Design review of a nanobody against a NADAR family protein

The target is a NADAR family protein from Pseudomonadota.

Target sequence: MVSDKISNFTDEKTRFLSNFYPHKKGGGKYPHKVRVFYNNIEFDCVENAYQAAKFTDVKMQIAFSKLSPYEAKAYWETNTDYRADWHLVKLQIMEDLVRQKFSNSEELRQMLLQTDNLLLEEGNDWGDTYWGVCDRVGENNLGKILMKIREELKNGNIFSQK

Starting nanobody: QVQLQESGGGLVQAGGSLRLSCAASGTDLRILIMGWYRQAPGKEREFVATITGDVLTNYADSVKGRFTISRDNAKNTVYLQMNSLKPEDTAVYYCAVIPRGYGTLGYFSRYWGQGTQVTVSS

Folding the sequences together gives this model.
């Protein structure tokens, strides 16, 4: 069987699909920058913006923009409560951030389009079955968002400057 | 494996100051979050302070304005400057760290030090 999918976002060629992009697993950064906004705060990584959105304190959100994505993800281990409506809003927040990521960079837009019609699946071994797939189980919501945005980009060959 | 070495505890009079230190060591160690907890005799271990990266600090209400957490990332060392000490600050103080996961695992584990005694006399 020829693979019809990308099954992880950790390899060099697929890392651009990860919310941790442009941060490398081993340290350093890939060359194509990410620029996304939440609450009028600029972030250089989707993961940081996503984690910041869990909190309503603007000073905390600004602090998240200065962390590594690994630090941002690990922060909740300090018993910080997040907004009560998170489960209602997290999918839309992620979609908005990922859309910005691929709309604000011509390089990243083209890289996403080059995945053509492949199934995009965030395979993981840390148990995330909401955003990805672990042990063949998961909703793969990040993959679905990525494929949705890829189709939007294909169908909108003339992009708005808005 | 993460190894933690705490120092700086001791006996001090009320109103005095102490500075706790905790050095983290290990192979390819990258520490995301460093913090301090404390446990008084007969009580549950309680949160004191954390620092994430070198910019995001969090304090228990009981120590705000008196304690300051800081870190030296080059040395993987966290400090707790304790000023205006009170007898109720008497406890064993534990360093805690969350390193970045090694390899492909996305898990975060908290590692604890052995503790250092702080005793504040009236």
């Amino acid at each position: 069987m020829v693979s019809d999918k990308i099954s992880n976002f950790t390899d060099e060629k697929t890392r651009f699909l990860s919310n941790f992009y442009p941060h490398k697993k081993g340290g350093g950064k890939y060359p194509h920058k990410v620029r996304v906004f939440y609450n009028n705060i600029e972030f250089d990584c989707v993961e940081n913006a996503y984690q910041a959105a869990k909190f309503t304190d603007v000073k905390m959100q600004i602090a998240f923009s200065k962390l590594s994505p690994y630090e941002a993800k690990a922060y909740w281990e300090t018993n910080t409560d997040y907004r009560a409506d998170w489960h209602l809003v997290k999918l839309q927040i992620m979609e908005d951030l990922v859309r910005q990521k691929f709309s604000n960079s011509e390089e990243l837009r083209q890289m996403l389009l080059q995945t053509d019609n492949l199934l995009l699946e965030e395979g993981n071994d840390w148990g995330d079955t909401y955003w990805g797939v672990c042990d063949r189980v998961g909703e793969n919501n990040l993959g679905k968002i990525l494929m949705k945005i890829r189709e939007e980009l294909k169908n909108g060959n003339i992009f708005s400057q808005k | 494996q993460v190894q933690l070495q705490e120092s700086g505890g001791g006996l001090v009079q009320a109103g005095g100051s102490l500075r706790l230190s905790c050095a983290a060591s290990g192979t390819d160690l990258r520490i995301l979050i460093m913090g301090w907890y404390r446990q008084a005799p007969g009580k549950e271990r309680e949160f004191v302070a954390t620092i994430t990266g070198d910019v995001l600090t969090n304090y228990a209400d009981s120590v705000k304005g008196r304690f300051t957490i800081s870190r030296d990332n080059a040395k993987n060392t966290v400090y707790l400057q304790m000023n205006s000490l009170k007898p109720e600050d008497t406890a064993v103080y534990y360093c805690a760290v969350i390193p970045r996961g090694y390899g492909t695992l996305g898990y975060f584990s908290r590692y604890w030090g052995q503790g250092t005694q702080v005793t504040v006399s009236s």

All structures and binding changes described here are computed by a model that evaluates predicted interfaces; none is measured.

The first candidate carries L56->I in CDR2 with G103->D and T104->S in CDR3, and is expected to hurt binding badly against the starting baseline. Binder L56 rests on target A63, F64 and Y75, while the other two positions make no lasting contact. The variant cannot be placed reliably, so no single substitution can be blamed.

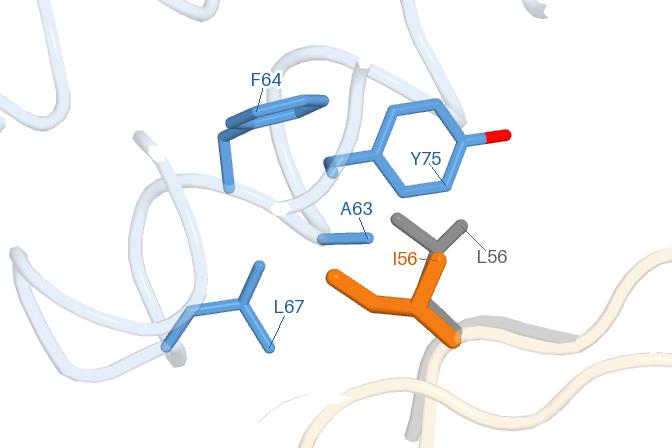
L56->I is overlaid on the baseline pose, with the old side chain gray, the new one orange, and target A63, F64, L67 and Y75 blue. In every panel, a dashed line is a polar contact in that particular model; some don't hold up in repeat predictions, and the text doesn't count them.

V55->L, in CDR2, is expected to hurt severely. The valine only grazes target A63, K66 and L67, yet leucine leaves no dependable binding mode. Valine's branching next to the backbone may matter here.

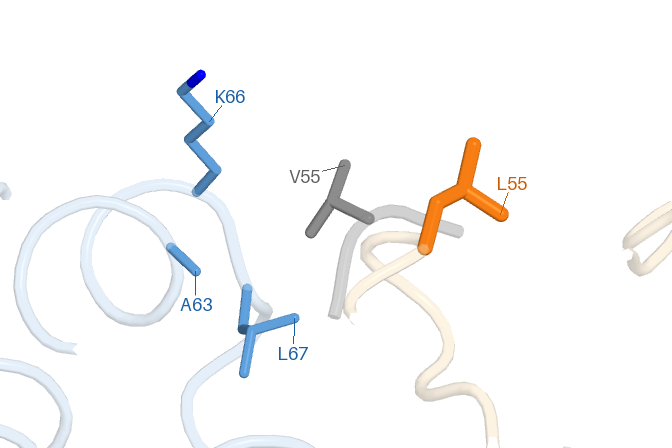
V55->L is overlaid on the baseline pose beside target A63, K66 and L67.

With L105->I in CDR3, predicted binding is about unchanged. The leucine has no consistent partner, whereas isoleucine lies against the rings of target F20 and W126. These contacts bring no clear gain, and the baseline stays.

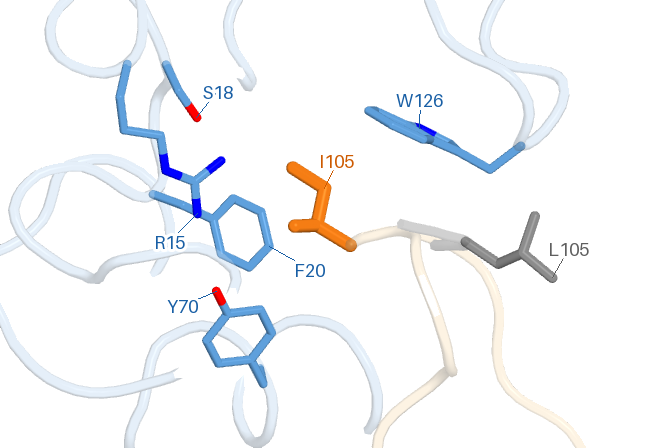
L105->I appears in the variant's pose near target F20, Y70 and W126.

Combining L29->S, T52->I and Y107->R, one in each CDR, is expected to hurt. Binder position 29 stays out of contact, position 52 keeps target L67, E71 and Y75, and position 107 still brushes target W126. Binder L56 loses target Y75, perhaps because the larger isoleucine crowds their shared patch.

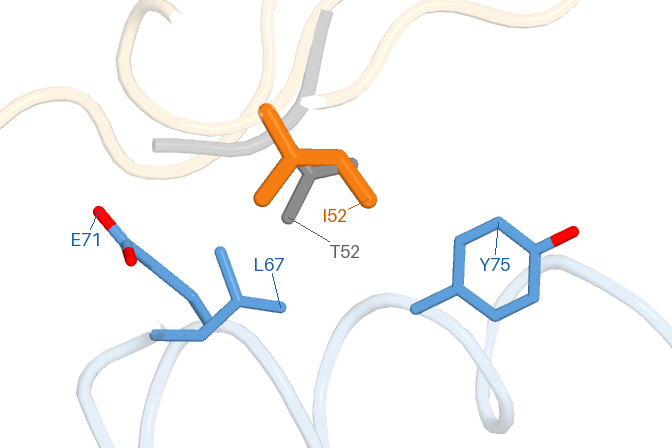
T52->I is shown with target L67, E71 and Y75.

G53->D in CDR2 with G106->S in CDR3 is expected to hurt greatly. Binder G53 skims target L67 and E71, and binder G106 skims target W126. The variant has no reliable placement; added bulk, or an acid beside target E71, could be responsible.

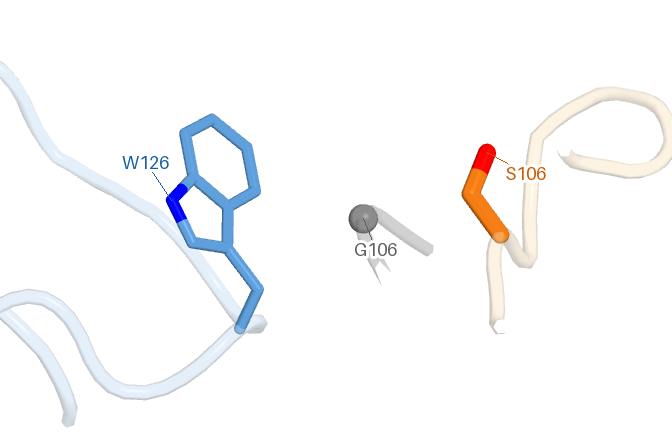
G106->S is overlaid on the baseline pose next to target W126.

The CDR3 substitution I98->N is expected to hurt. Isoleucine leans on target E77, and the polar asparagine gives up that contact. Binder T52 also loses target L67, and binder F108 loses target K73, suggesting that a nonpolar residue here helps seat the wider interface.

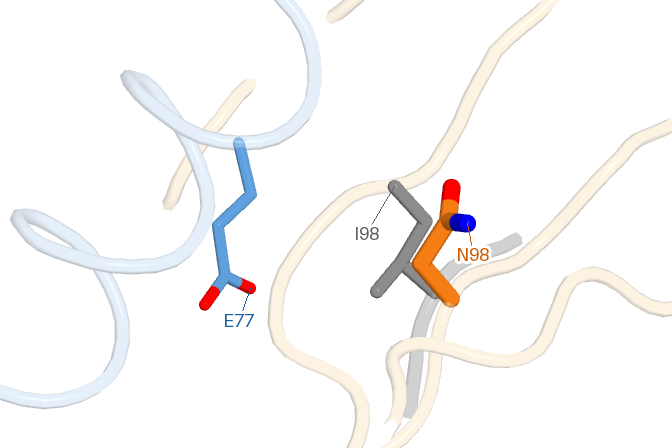
I98->N is shown beside target E77.

Together, N58->M in CDR2 and G106->F and F108->D in CDR3 are expected to hurt badly. Binder N58 and G106 touch the target lightly, but binder F108 covers target K73, A74 and E77. No trustworthy complex emerges. Replacing that ring with an acid near a glutamate is a plausible cause, though it is not isolated.

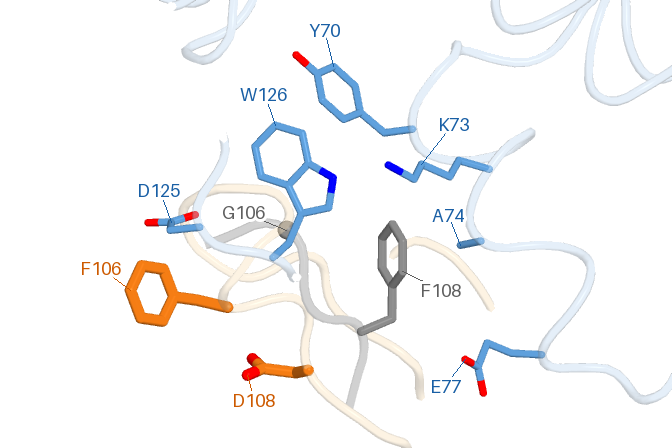
F108->D and G106->F are overlaid on the baseline pose near target K73, A74, E77 and W126.

Pairing L56->T with R100->V is expected to hurt severely. The pair removes CDR2's leucine from target A63, F64 and Y75, along with the CDR3 arginine that hydrogen-bonds to target Y70. The variant's position is uncertain, and either loss could matter.

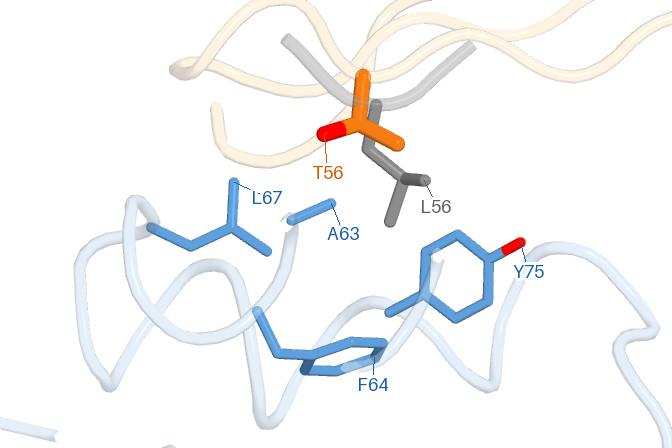
L56->T is overlaid on the baseline pose by target A63, F64, L67 and Y75.

The next candidate joins V55->I to L105->I and is expected to help. Binder I55 settles against target K66 and L67, which valine only grazed, and binder I105 reaches target F20, Y70 and W126. Since L105->I alone is neutral, the gain seems to come from V55->I or the combination. Unlike leucine, isoleucine adds reach while keeping valine's branching. Both substitutions enter the baseline.

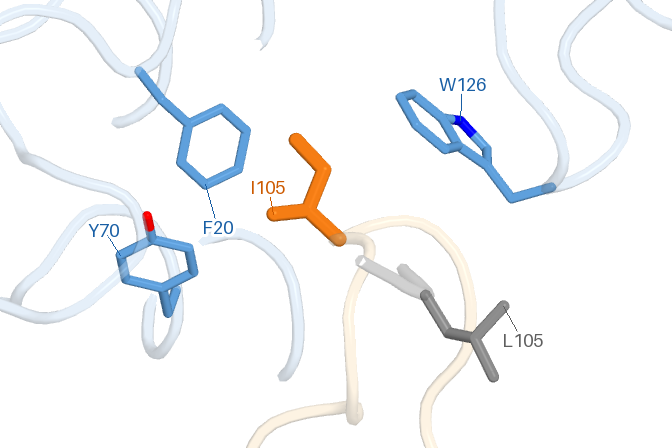
L105->I appears in the variant's pose with target F20, Y70 and W126.

R30->I in CDR1, with T104->S and Y107->R in CDR3, is expected to help. Binder S104 hydrogen-bonds to target D125 and rests on target W126, both of which threonine merely brushed. Binder R107 keeps the tyrosine's contact with that tryptophan and adds a hydrogen bond to the aspartate's backbone. These gains plausibly outweigh binder R30's lost touch on target G26 and G27 and binder I33's lost contact with target T78. All three substitutions carry forward.

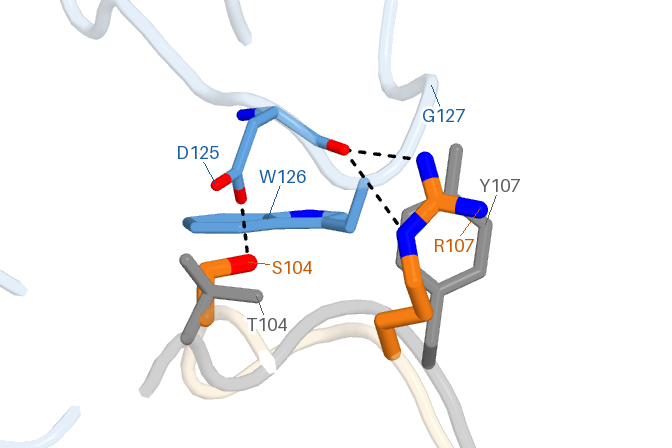
Y107->R and T104->S are shown with target D125, W126 and G127.

Little change in binding is expected from L29->Y in CDR1 plus G101->R in CDR3. Neither position engages the target before or after. Binder I105 trades target F20 for T10 and K25, and binder S104 loses its bond to target D125. The pair is not kept.

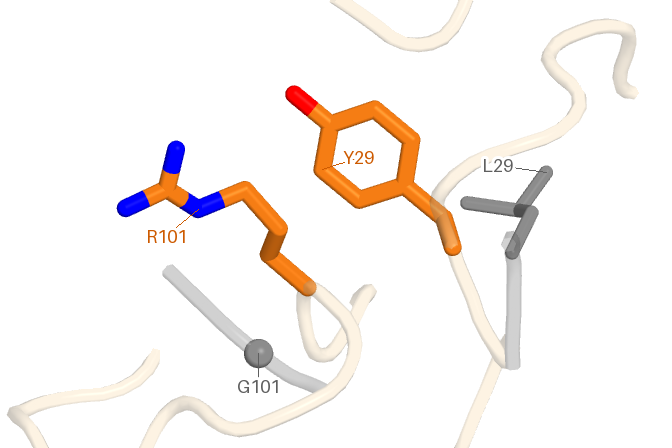
L29->Y and G101->R are shown with no target residue close enough to draw.

L32->Y in CDR1, with I98->L and R100->S in CDR3, is expected to hurt greatly. The tyrosine retains target Y70, E71 and A74, and binder L98 meets target A74. Serine, however, loses the arginine's hydrogen bonds to target Y70 and the target K25 backbone, and binder N58 loses its bond to target Y75. These polar losses may explain the result, although the larger ring could contribute.

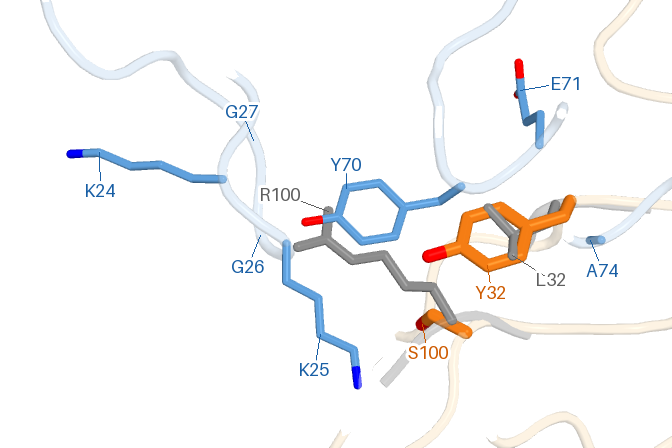
L32->Y and R100->S are shown near target K25, Y70, E71 and A74.

On its own, F108->V is expected to hurt. Valine still meets target A74 and E77 but falls short of target K73, and neighbouring binder R107 loses its packing against target W126. The breadth of the phenyl ring appears useful along this helix.

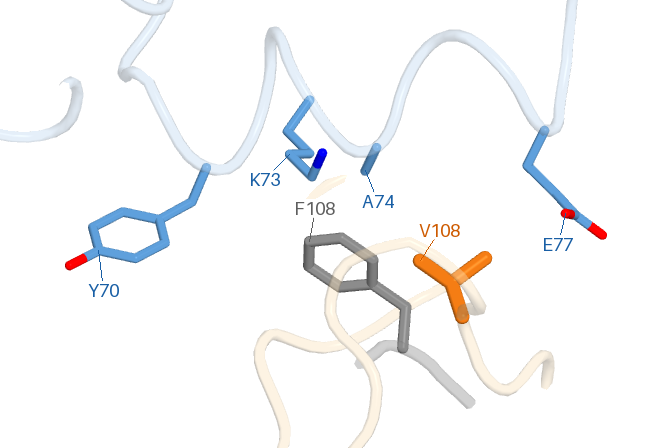
F108->V is shown with target Y70, K73, A74 and E77.

G53->P is expected to hurt badly. The glycine lies just within reach of target E71, and proline leaves no credible complex. Together with the earlier aspartate candidate, this suggests that CDR2 needs glycine's small size or backbone freedom.

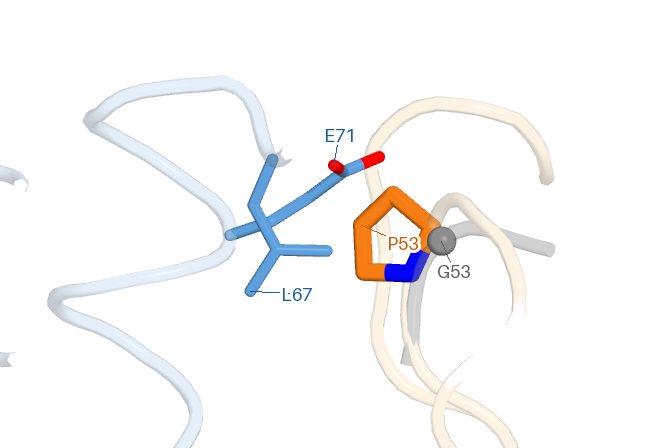
G53->P is overlaid on the baseline pose near target L67 and E71.

Taken alone, L32->F is expected to hurt severely. Leucine fits against target Y70, E71 and A74, whereas the phenylalanine variant cannot be positioned with confidence. An aromatic ring may suit this spot poorly, which also fits the tyrosine candidate.

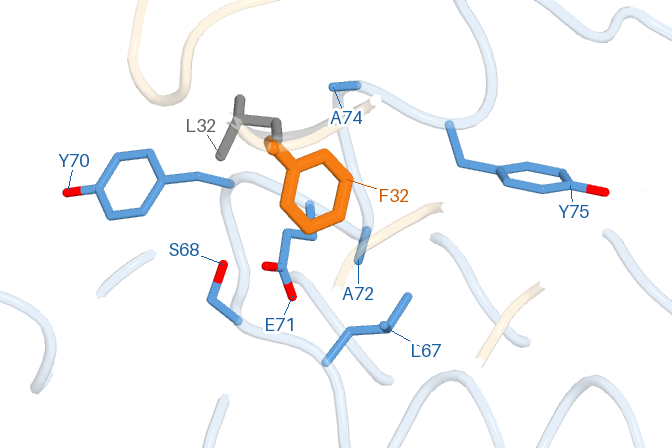
L32->F is overlaid on the baseline pose among target Y70, E71 and A74.

The substitution I55->Y is expected to hurt greatly. Isoleucine's fit against target K66 and L67 gives way to an uncertain binding mode. Like leucine, tyrosine lacks the branch next to the backbone, and it is much bulkier.

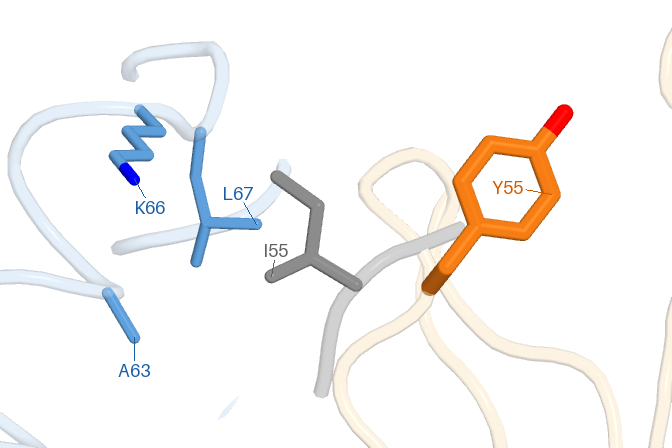
I55->Y is overlaid on the baseline pose beside target A63, K66 and L67.

In CDR3, P99->A is expected to help. Neither residue holds a target contact, so the effect is probably indirect, perhaps through a less constrained loop. Binder I98 now rests on target E77 and T78, and binder I105 gains target T10, although binder S104 and R107 lose hydrogen bonds to target D125. The alanine joins the baseline.

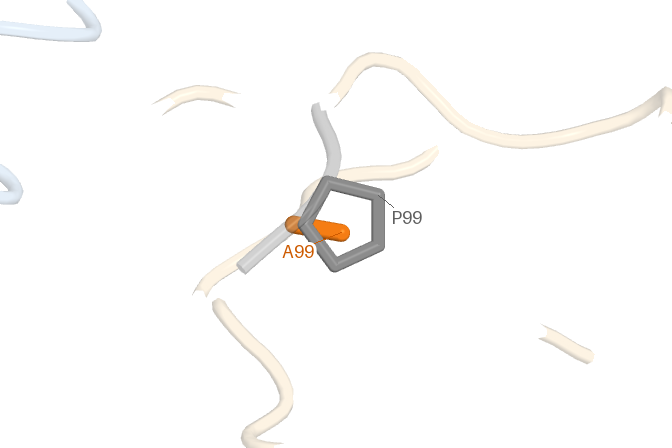
P99->A is shown with no target residue close enough to draw.

N58->F, G106->H and R107->K together are expected to hurt badly. Phenylalanine cannot keep the asparagine's hydrogen bond to target Y75, while lysine preserves the arginine's salt bridge to target D125. Histidine presses on target F20, K73 and W126, and binder I98 loses target E77. The missing bond or a displaced CDR3 could be the cause.

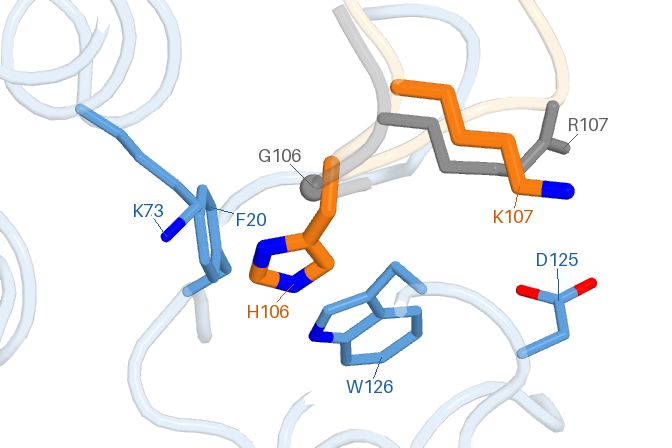
R107->K and G106->H are shown with target F20, K73, D125 and W126.

The best design carries R30->I, V55->I, P99->A, T104->S, L105->I and Y107->R. Its interface is confidently modelled, and it is predicted to bind far better than the start.

Final sequence: QVQLQESGGGLVQAGGSLRLSCAASGTDLIILIMGWYRQAPGKEREFVATITGDILTNYADSVKGRFTISRDNAKNTVYLQMNSLKPEDTAVYYCAVIARGYGSIGRFSRYWGQGTQVTVSS

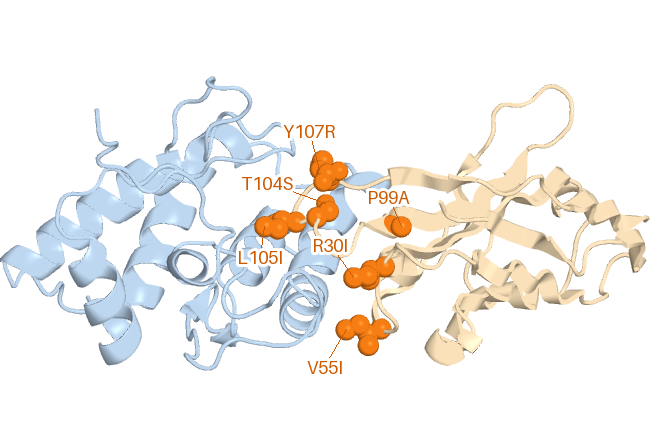
The final complex shows the target in pale blue and the binder in pale orange, with side chains that differ from the start as orange spheres.

The predictions favor closely sized, mostly nonpolar side chains along the target's helical face. Binder L32 covers target Y70, E71 and A74; binder T52 and I55 share target L67; and binder L56 meets target M60, F64 and Y75. Binder I98 and the broad ring of F108 both lie against target E77. Polar anchors accompany this packing, with hydrogen bonds from binder N58 to target Y75, and from binder R100 and R110 to the backbones of target K25 and E77.

Toward the target's loops, the favored CDR3 combines alanine at 99, isoleucine at 105 against target F20 and W126, and arginine at 107 paired with target D125. The predictions argue against an aromatic ring at binder position 32, proline at 53, leucine or tyrosine at 55, asparagine at 98 and a smaller side chain at 108. They also favor keeping binder L56, N58, R100 and G106, though that evidence comes only from combined substitutions.